A helical minibinder against a protein methyltransferase

The starting design is a 75-residue, three-helix minibinder against alpha N-terminal protein methyltransferase 1 from Protostomia.

Target: MEKGDEIIENVDNENKSRDPIEAQKDPAFYTDAAAYWEKVPPTVNGVLGGFEKISSTDIVGSDSFLRGIFRMKNPPSRERVVDCGAGIGRITKNLLVRYFNKVDLVEQCRQFIEKSRENLRSSSKIGNYYCLGLQDFTPNSNFYDIVWVQWVLGHLNDEDLEAFFKRLIPGLKPNGVIVVKENLSGSGEVELDEEDSSVARPESLLLKIFDRAGLKVIKNVLQRNFPKGLYEVRMFCLKPKT

Starting design: SDDDDDDPNMTPLQAARRMRRMLRRMGFNFEVFKKAVKYYFKVREMMENGEIPELNSREIVELALELLMRELWGE

Backbone model:
Amino acid sequence: MEKGDEIIENVDNENKSRDPIEAQKDPAFYTDAAAYWEKVPPTVNGVLGGFEKISSTDIVGSDSFLRGIFRMKNPPSRERVVDCGAGIGRITKNLLVRYFNKVDLVEQCRQFIEKSRENLRSSSKIGNYYCLGLQDFTPNSNFYDIVWVQWVLGHLNDEDLEAFFKRLIPGLKPNGVIVVKENLSGSGEVELDEEDSSVARPESLLLKIFDRAGLKVIKNVLQRNFPKGLYEVRMFCLKPKT
Amino acid sequence: SDDDDDDPNMTPLQAARRMRRMLRRMGFNFEVFKKAVKYYFKVREMMENGEIPELNSREIVELALELLMRELWGE
């Protein structure tokens, strides 16, 4: 028996204290998440869970994916995008303002919105800030060329996530798309994080939710160049079904 | 992080809990956590053998995670 095996087993047993399906039904699922993020420092390191080193690799991968979207036969226009779960505006600052004339941000955490205003002060391309959880966000009709949703879906239960995607569809302009970039559970099961009150979903469940929401997947691309052992991260380009 | 994460006198179990939380927040799976625990005990052994200076529990965790990150980036 190697050193630490007992400790590993103890920690493993602690991590399986609650059924992820039942935890998502608890009203505390949302309020515990909000409380967690209020304590996180409003920095790149804080919003990335202590792993700011991946930020440039993430942006490069997203840039390549977005350029692929613009090369499609009927690409979205470049007028307006919304950054859902925007945090301190990392993705807006380092990617979206380079491609779009106007960028809106949705973020529940007031402190992160305040920091994003500071981070984005020099840009003339910033539109509206919505201080809302995504379960409460409804875009204006026919308003966005791209809805960008990255590393935030784990804070919505399955029913609210499906409903969120349904509400996005009328908000898309002609040829508009929804972009999802998210961790996938590799276990084939939903994995609960009780500390930040979120779940990691297997790809199969996420695809079923897209389908039930009336969306089809037109691109599904792996994020490359992350270190070994991270959750698999995929980028999806979604369109309404015809 | 929790206040417990700053305790220089963490037990091995407390150190492991800290490493699990840190690695999970970064997006690392449980297999990486198991490697982190092995690096933690390797650092403790090196310290006990006099191969490196005496470190407190926080410093041991930090060094273990540094060694782990070198492995994961292929360095």

The binder's second helix lies along the target's N-terminal helix. The end of its first helix, the following loop and the tip of its third helix meet the target's loops around Phe51 and Gly229. Structures and outcomes here are model predictions, and experiments might show otherwise.

Each trial changes the template, the best design so far. Residues belong to the binder unless assigned to the target.

What follows from R21Q and F28V, where Arg21 touches target Glu195 and Phe28 nestles among target Phe51, Pro227, Gly229 and Leu230? Predicted affinity falls sharply, and the complex cannot be modelled reliably. Valine may be too small for this hydrophobic site, though R21Q could contribute.

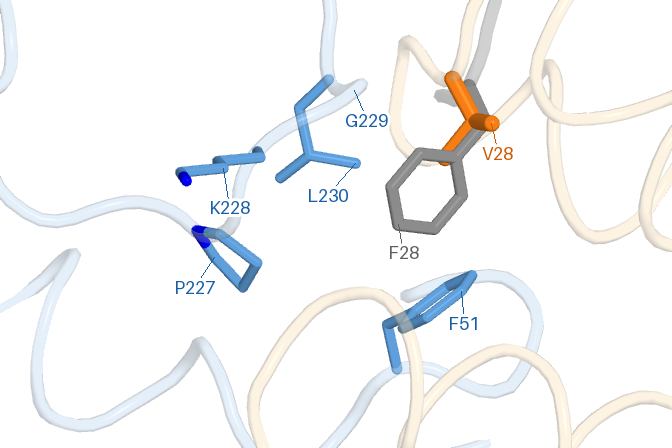
F28V near target Phe51 and Leu230, with the old side chain gray, the new one orange and target residues blue. Here and below, any dashes link polar atoms that lie close in one sampled model; a bond that most other predictions lack is treated as absent in the text.

Met26 rests against target Gly50 and Phe51, and Phe41 against target Lys3, Gly4 and Ile7. How do M26I and F41H fare? The variant ranks far lower, with no dependable pose. Branched isoleucine may fit poorly where flexible methionine lay, and histidine offers a smaller, more polar ring.

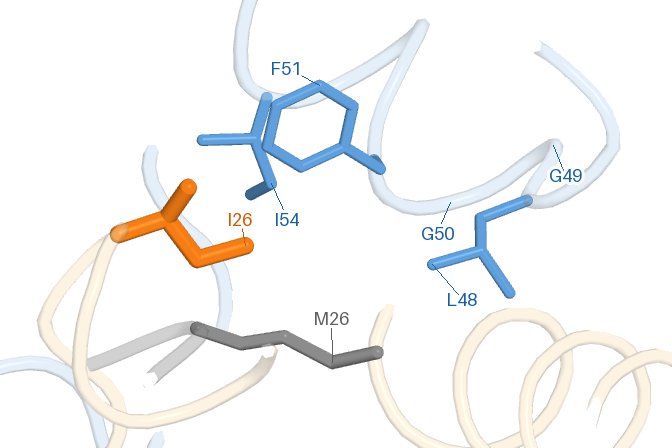
M26I beside target Gly50 and Phe51.

What about F33I and F41Q, which replace the rings on target Ile8 and Val11 and on target Lys3, Gly4 and Ile7, respectively? They are predicted to impair binding severely, leaving the binder's placement uncertain. Losing both rings probably strips too much nonpolar cover from the target's helix.

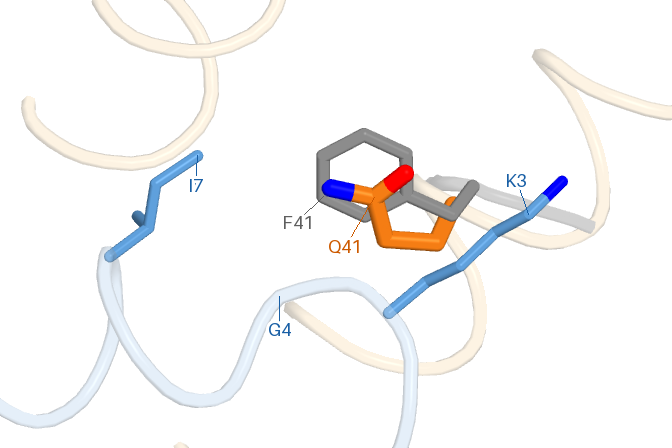
F41Q near target Lys3, Gly4 and Ile7, overlaid on the template's pose.

Asp7 has no lasting contact with the target, while Val32 touches target Gly229. What do D7S and V32T do? Predicted affinity rises, and both enter the template. Thr32 hydrogen-bonds to the backbone of target Gly229, although Phe28 loses target Pro227. Since Ser7 remains unengaged, the likelier cause is threonine adding a hydroxyl to a valine-like shape.

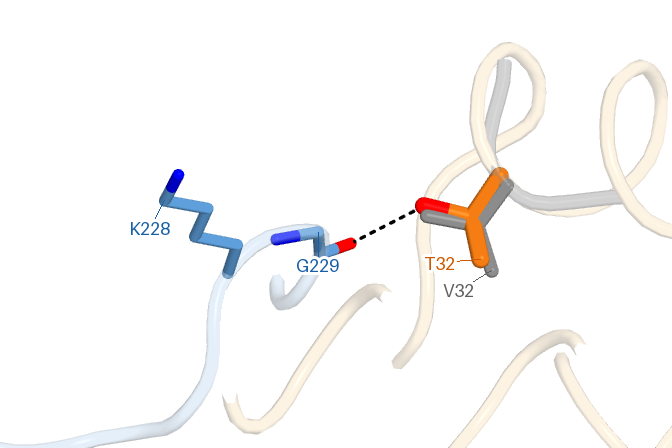
V32T beside target Lys228 and Gly229.

How do L13Y and F28T fare, when Leu13 grazes target Ile7, Asn10 and Val11, and Phe28 meets target Phe51, Gly229 and Leu230? The design is predicted to bind far worse, and no reliable pose emerges. As with valine, a short side chain at 28 probably leaves the site underfilled, though Tyr13 may also interfere.

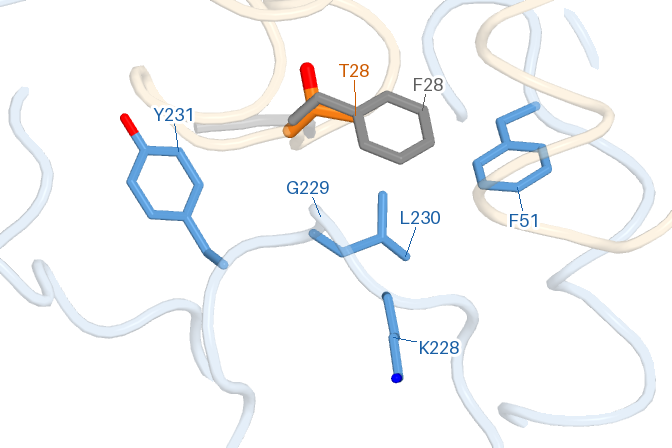
F28T near target Phe51, Gly229 and Leu230.

Ser7 is unengaged, Phe30 covers target Ile8 and Asp12, and Trp73 meets target Phe51, Lys53 and Pro227. What comes of S7D, F30N and W73F? The variant ranks far lower. Asp7 stays unengaged, Asn30 only brushes target Asp12, and Phe73 loses target Lys53. Reduced aromatic surface may outweigh new contacts elsewhere, including hydrogen bonds from Arg24 to target Glu191 and Tyr231.

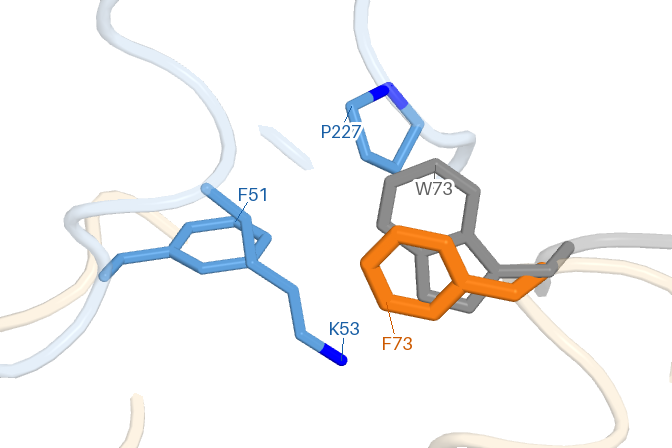
W73F near target Phe51, Lys53 and Pro227.

What happens with A16L and M26Q, where Ala16 skims target Ile7 and Val11 and Met26 touches target Phe51? Predicted affinity falls steeply, without a trustworthy pose. Glutamine's polar amide may suit the neighbouring aromatic ring less well than methionine does, but leucine's effect cannot be separated.

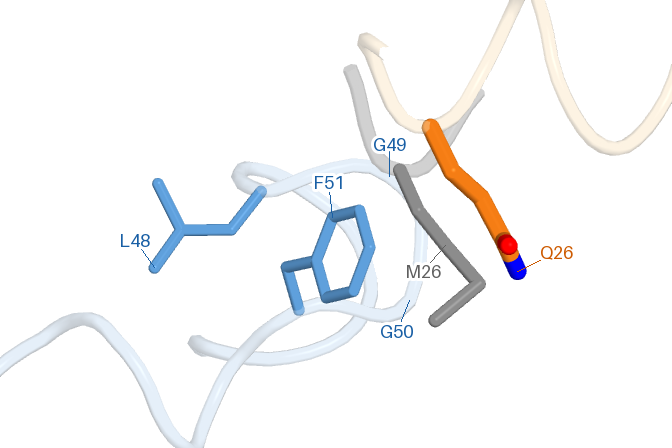
M26Q beside target Gly50 and Phe51.

Asn29 hydrogen-bonds to target Gly229 through both backbone and side chain, while Leu67 lies outside the interface. What do N29R and L67Y bring? They are predicted to boost binding and join the template. Arg29 keeps the backbone bond, reaches target Leu230 and Tyr231, and hydrogen-bonds to the former's backbone. Leu72 also gains a backbone bond to target Lys228. Arginine's reach plausibly helps, whereas any effect of the noncontacting Tyr67 would be indirect.

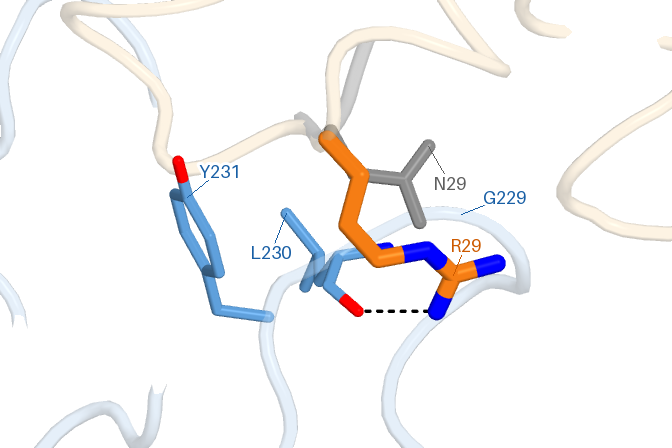
N29R along target Gly229, Leu230 and Tyr231.

How do F33Y and W73E fare, with Phe33 on target Ile8 and Val11, and Trp73 on target Phe51, Lys53 and Pro227? They are predicted to diminish binding greatly. Tyr33 keeps its partners, while Glu73 is left with a salt bridge to target Lys53. An exposed charge pair probably cannot replace tryptophan's broad packing, and tyrosine's hydroxyl may carry its own cost.

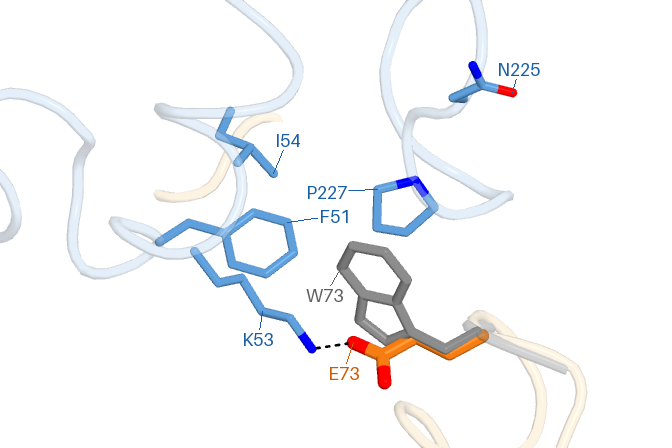
W73E near target Phe51, Lys53 and Pro227.

What results from A16F and F41A, where Ala16 lightly meets target Ile7 and Val11, and Phe41 covers target Lys3, Gly4 and Ile7? The design ranks lower. Phe16 reaches target Gly4 and Ile7, Ala41 disengages, and Arg20 loses a hydrogen bond to target Asn15. The new ring may compensate only partly for the old.

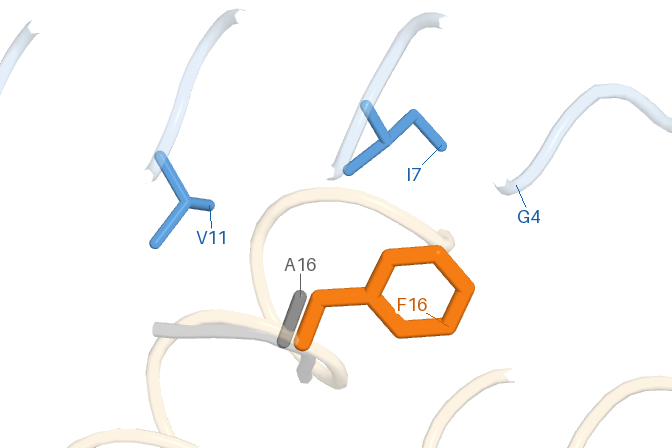
A16F near target Gly4, Ile7 and Val11.

Arg20 touches target Val11 and hydrogen-bonds to target Asn15, while Arg58 and Ile60 make no persistent target contact. What do R20Y, R58K and I60T do? The design is predicted to bind better and becomes the template. Tyr20 lies against both target residues, while Lys58 and Thr60 stay clear. A flat ring may cover this helical surface better, though the changes are not tested separately.

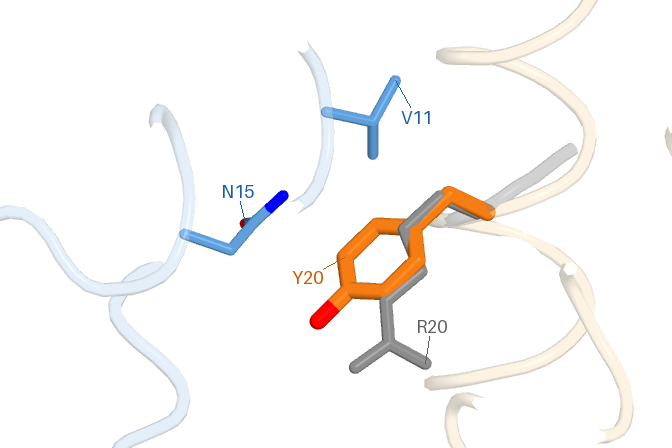
R20Y beside target Val11 and Asn15.

What about M26G and F30N, with Met26 on target Gly50 and Phe51, and Phe30 on target Ile8 and Asp12? Predicted affinity falls. Gly26 makes only glancing contacts, and Asn30 hydrogen-bonds to target Asp12 but abandons target Ile8. Met69 now meets target Phe51, and Trp73 target Ile54, apparently without making up for the lost packing.

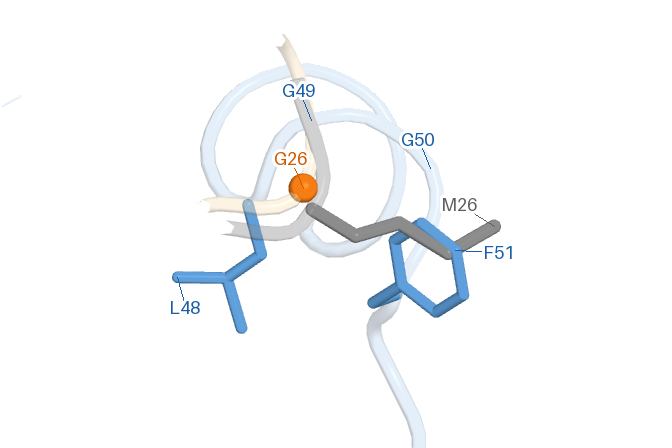
M26G near target Leu48, Gly49 and Phe51.

Leu13 grazes target Ile7, Asn10 and Val11, Arg21 brushes target Glu195, and Leu72 touches and backbone-bonds to target Lys228. How do L13Q, R21L and L72F fare? They are predicted to impair binding. Gln13 hydrogen-bonds to target Asn10 and the backbone of target Ile7, while Leu21 remains marginal. Phe72 touches target Lys228 and Gly229 but loses the backbone bond, which may matter more than the gains.

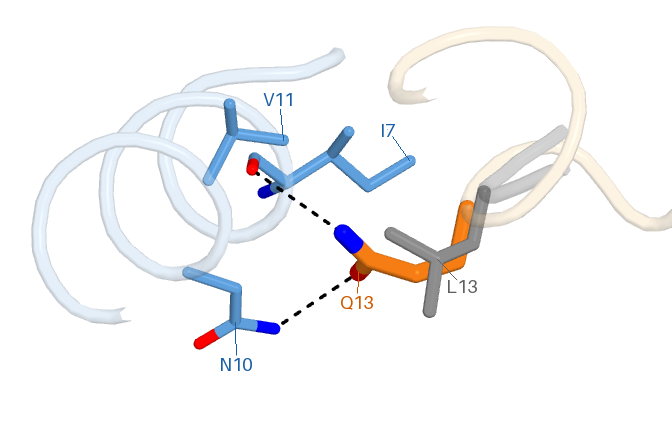
L13Q near target Ile7, Asn10 and Val11.

What follows from M26G, R29L and K34Y, with Met26 on target Gly50 and Phe51, Arg29 along target Gly229 to Tyr231, and Lys34 on target Ile8? The variant ranks lower. Leu29 and Tyr34 preserve their predecessors' contacts, while Gly26 again only skims the target. The missing methionine is thus the likeliest cause, even with Met69 reaching target Phe51.

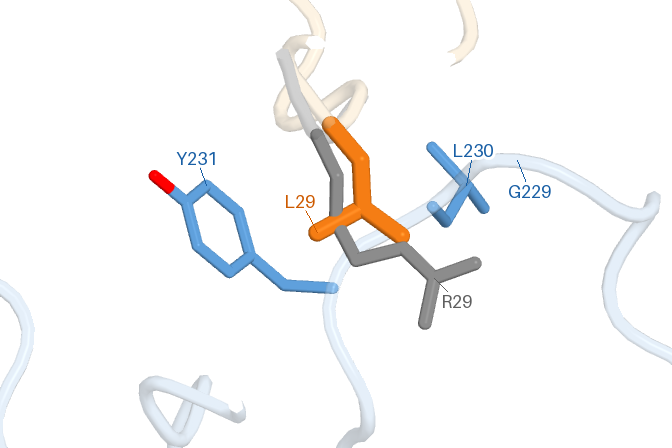
R29L along target Gly229, Leu230 and Tyr231.

Gly27 backbone-bonds to target Tyr231, and Phe41 covers target Lys3, Gly4 and Ile7. What do G27N and F41Y do? Predicted affinity is essentially unchanged, so the template stays. Asn27 keeps the backbone bond and adds a hydrogen bond to target Asn183. Tyr41 loses target Ile7, while Lys38 gains polar contacts near the target's N-terminus. Gains and losses may cancel.

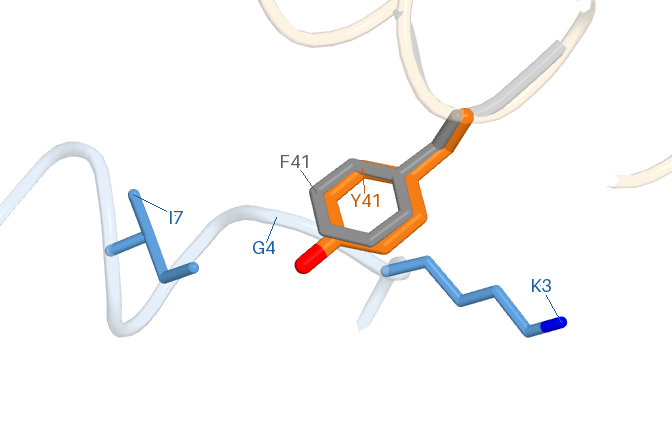
F41Y near target Lys3, Gly4 and Ile7.

How do R24P and V37F fare, when Arg24 forms a salt bridge with target Asp193 and touches target Tyr231, and Val37 meets target Gly4 and Ile8? The design is predicted to bind much worse, with its placement unresolved. Proline removes the charge and probably distorts the helix, while phenylalanine may crowd valine's space.

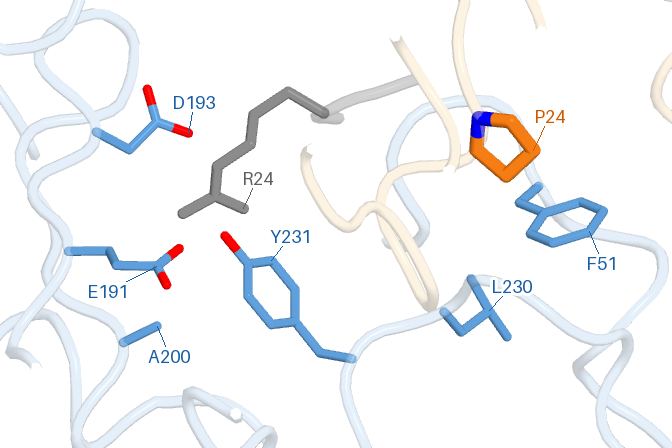
R24P near target Asp193 and Tyr231, overlaid on the template's pose.

Arg17 forms a salt bridge with target Glu14, and Thr32 hydrogen-bonds to the backbone of target Gly229. What comes of R17Y and T32N? Predicted affinity falls sharply, and no credible pose is found. Tyrosine cannot supply the charge, and asparagine may fit worse than the branched shape that valine and threonine share.

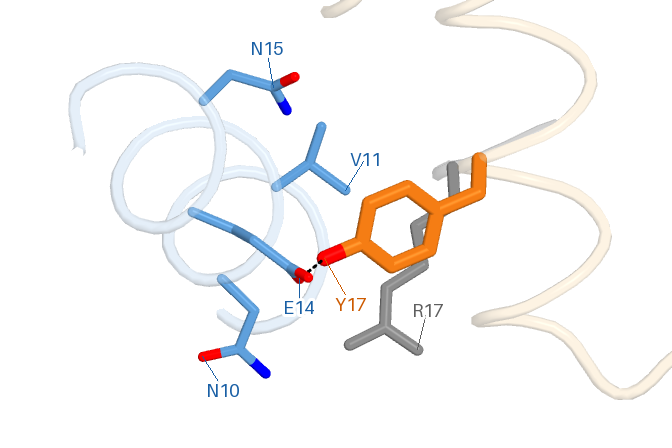
R17Y near target Val11 and Glu14.

The best design carries D7S, R20Y, N29R, V32T, R58K, I60T and L67Y. It ranks far higher than the start, and its interface is predicted with confidence.

Final design: SDDDDDSPNMTPLQAARRMYRMLRRMGFRFETFKKAVKYYFKVREMMENGEIPELNSKETVELALEYLMRELWGE

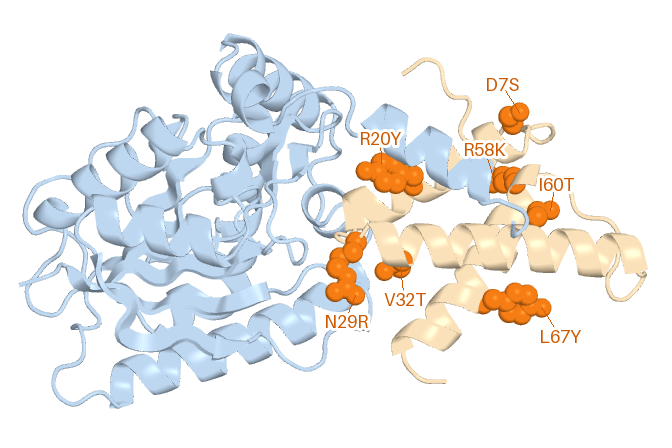
The final complex, with the target pale blue, the binder pale orange and side chains that differ from the start as orange spheres.

The predictions favor broad nonpolar cover on the target's N-terminal helix, from aromatic rings at binder positions 20, 30, 33 and 41 and a compact Val37. Around target Phe51, Pro227 and Leu230, they favor Met26, Phe28 and Trp73. Along target Lys228 to Tyr231, they favor backbone hydrogen bonds from positions 27, 29 and 72, a long side chain at 29 and threonine's hydroxyl at 32. Arg17 and Arg24 supply the charges for target Glu14 and Asp193.

They disfavor shrinking the large nonpolar side chains, trading their packing for isolated polar contacts, and putting proline in the first helix. Because every trial combines changes, each single-position preference remains an inference.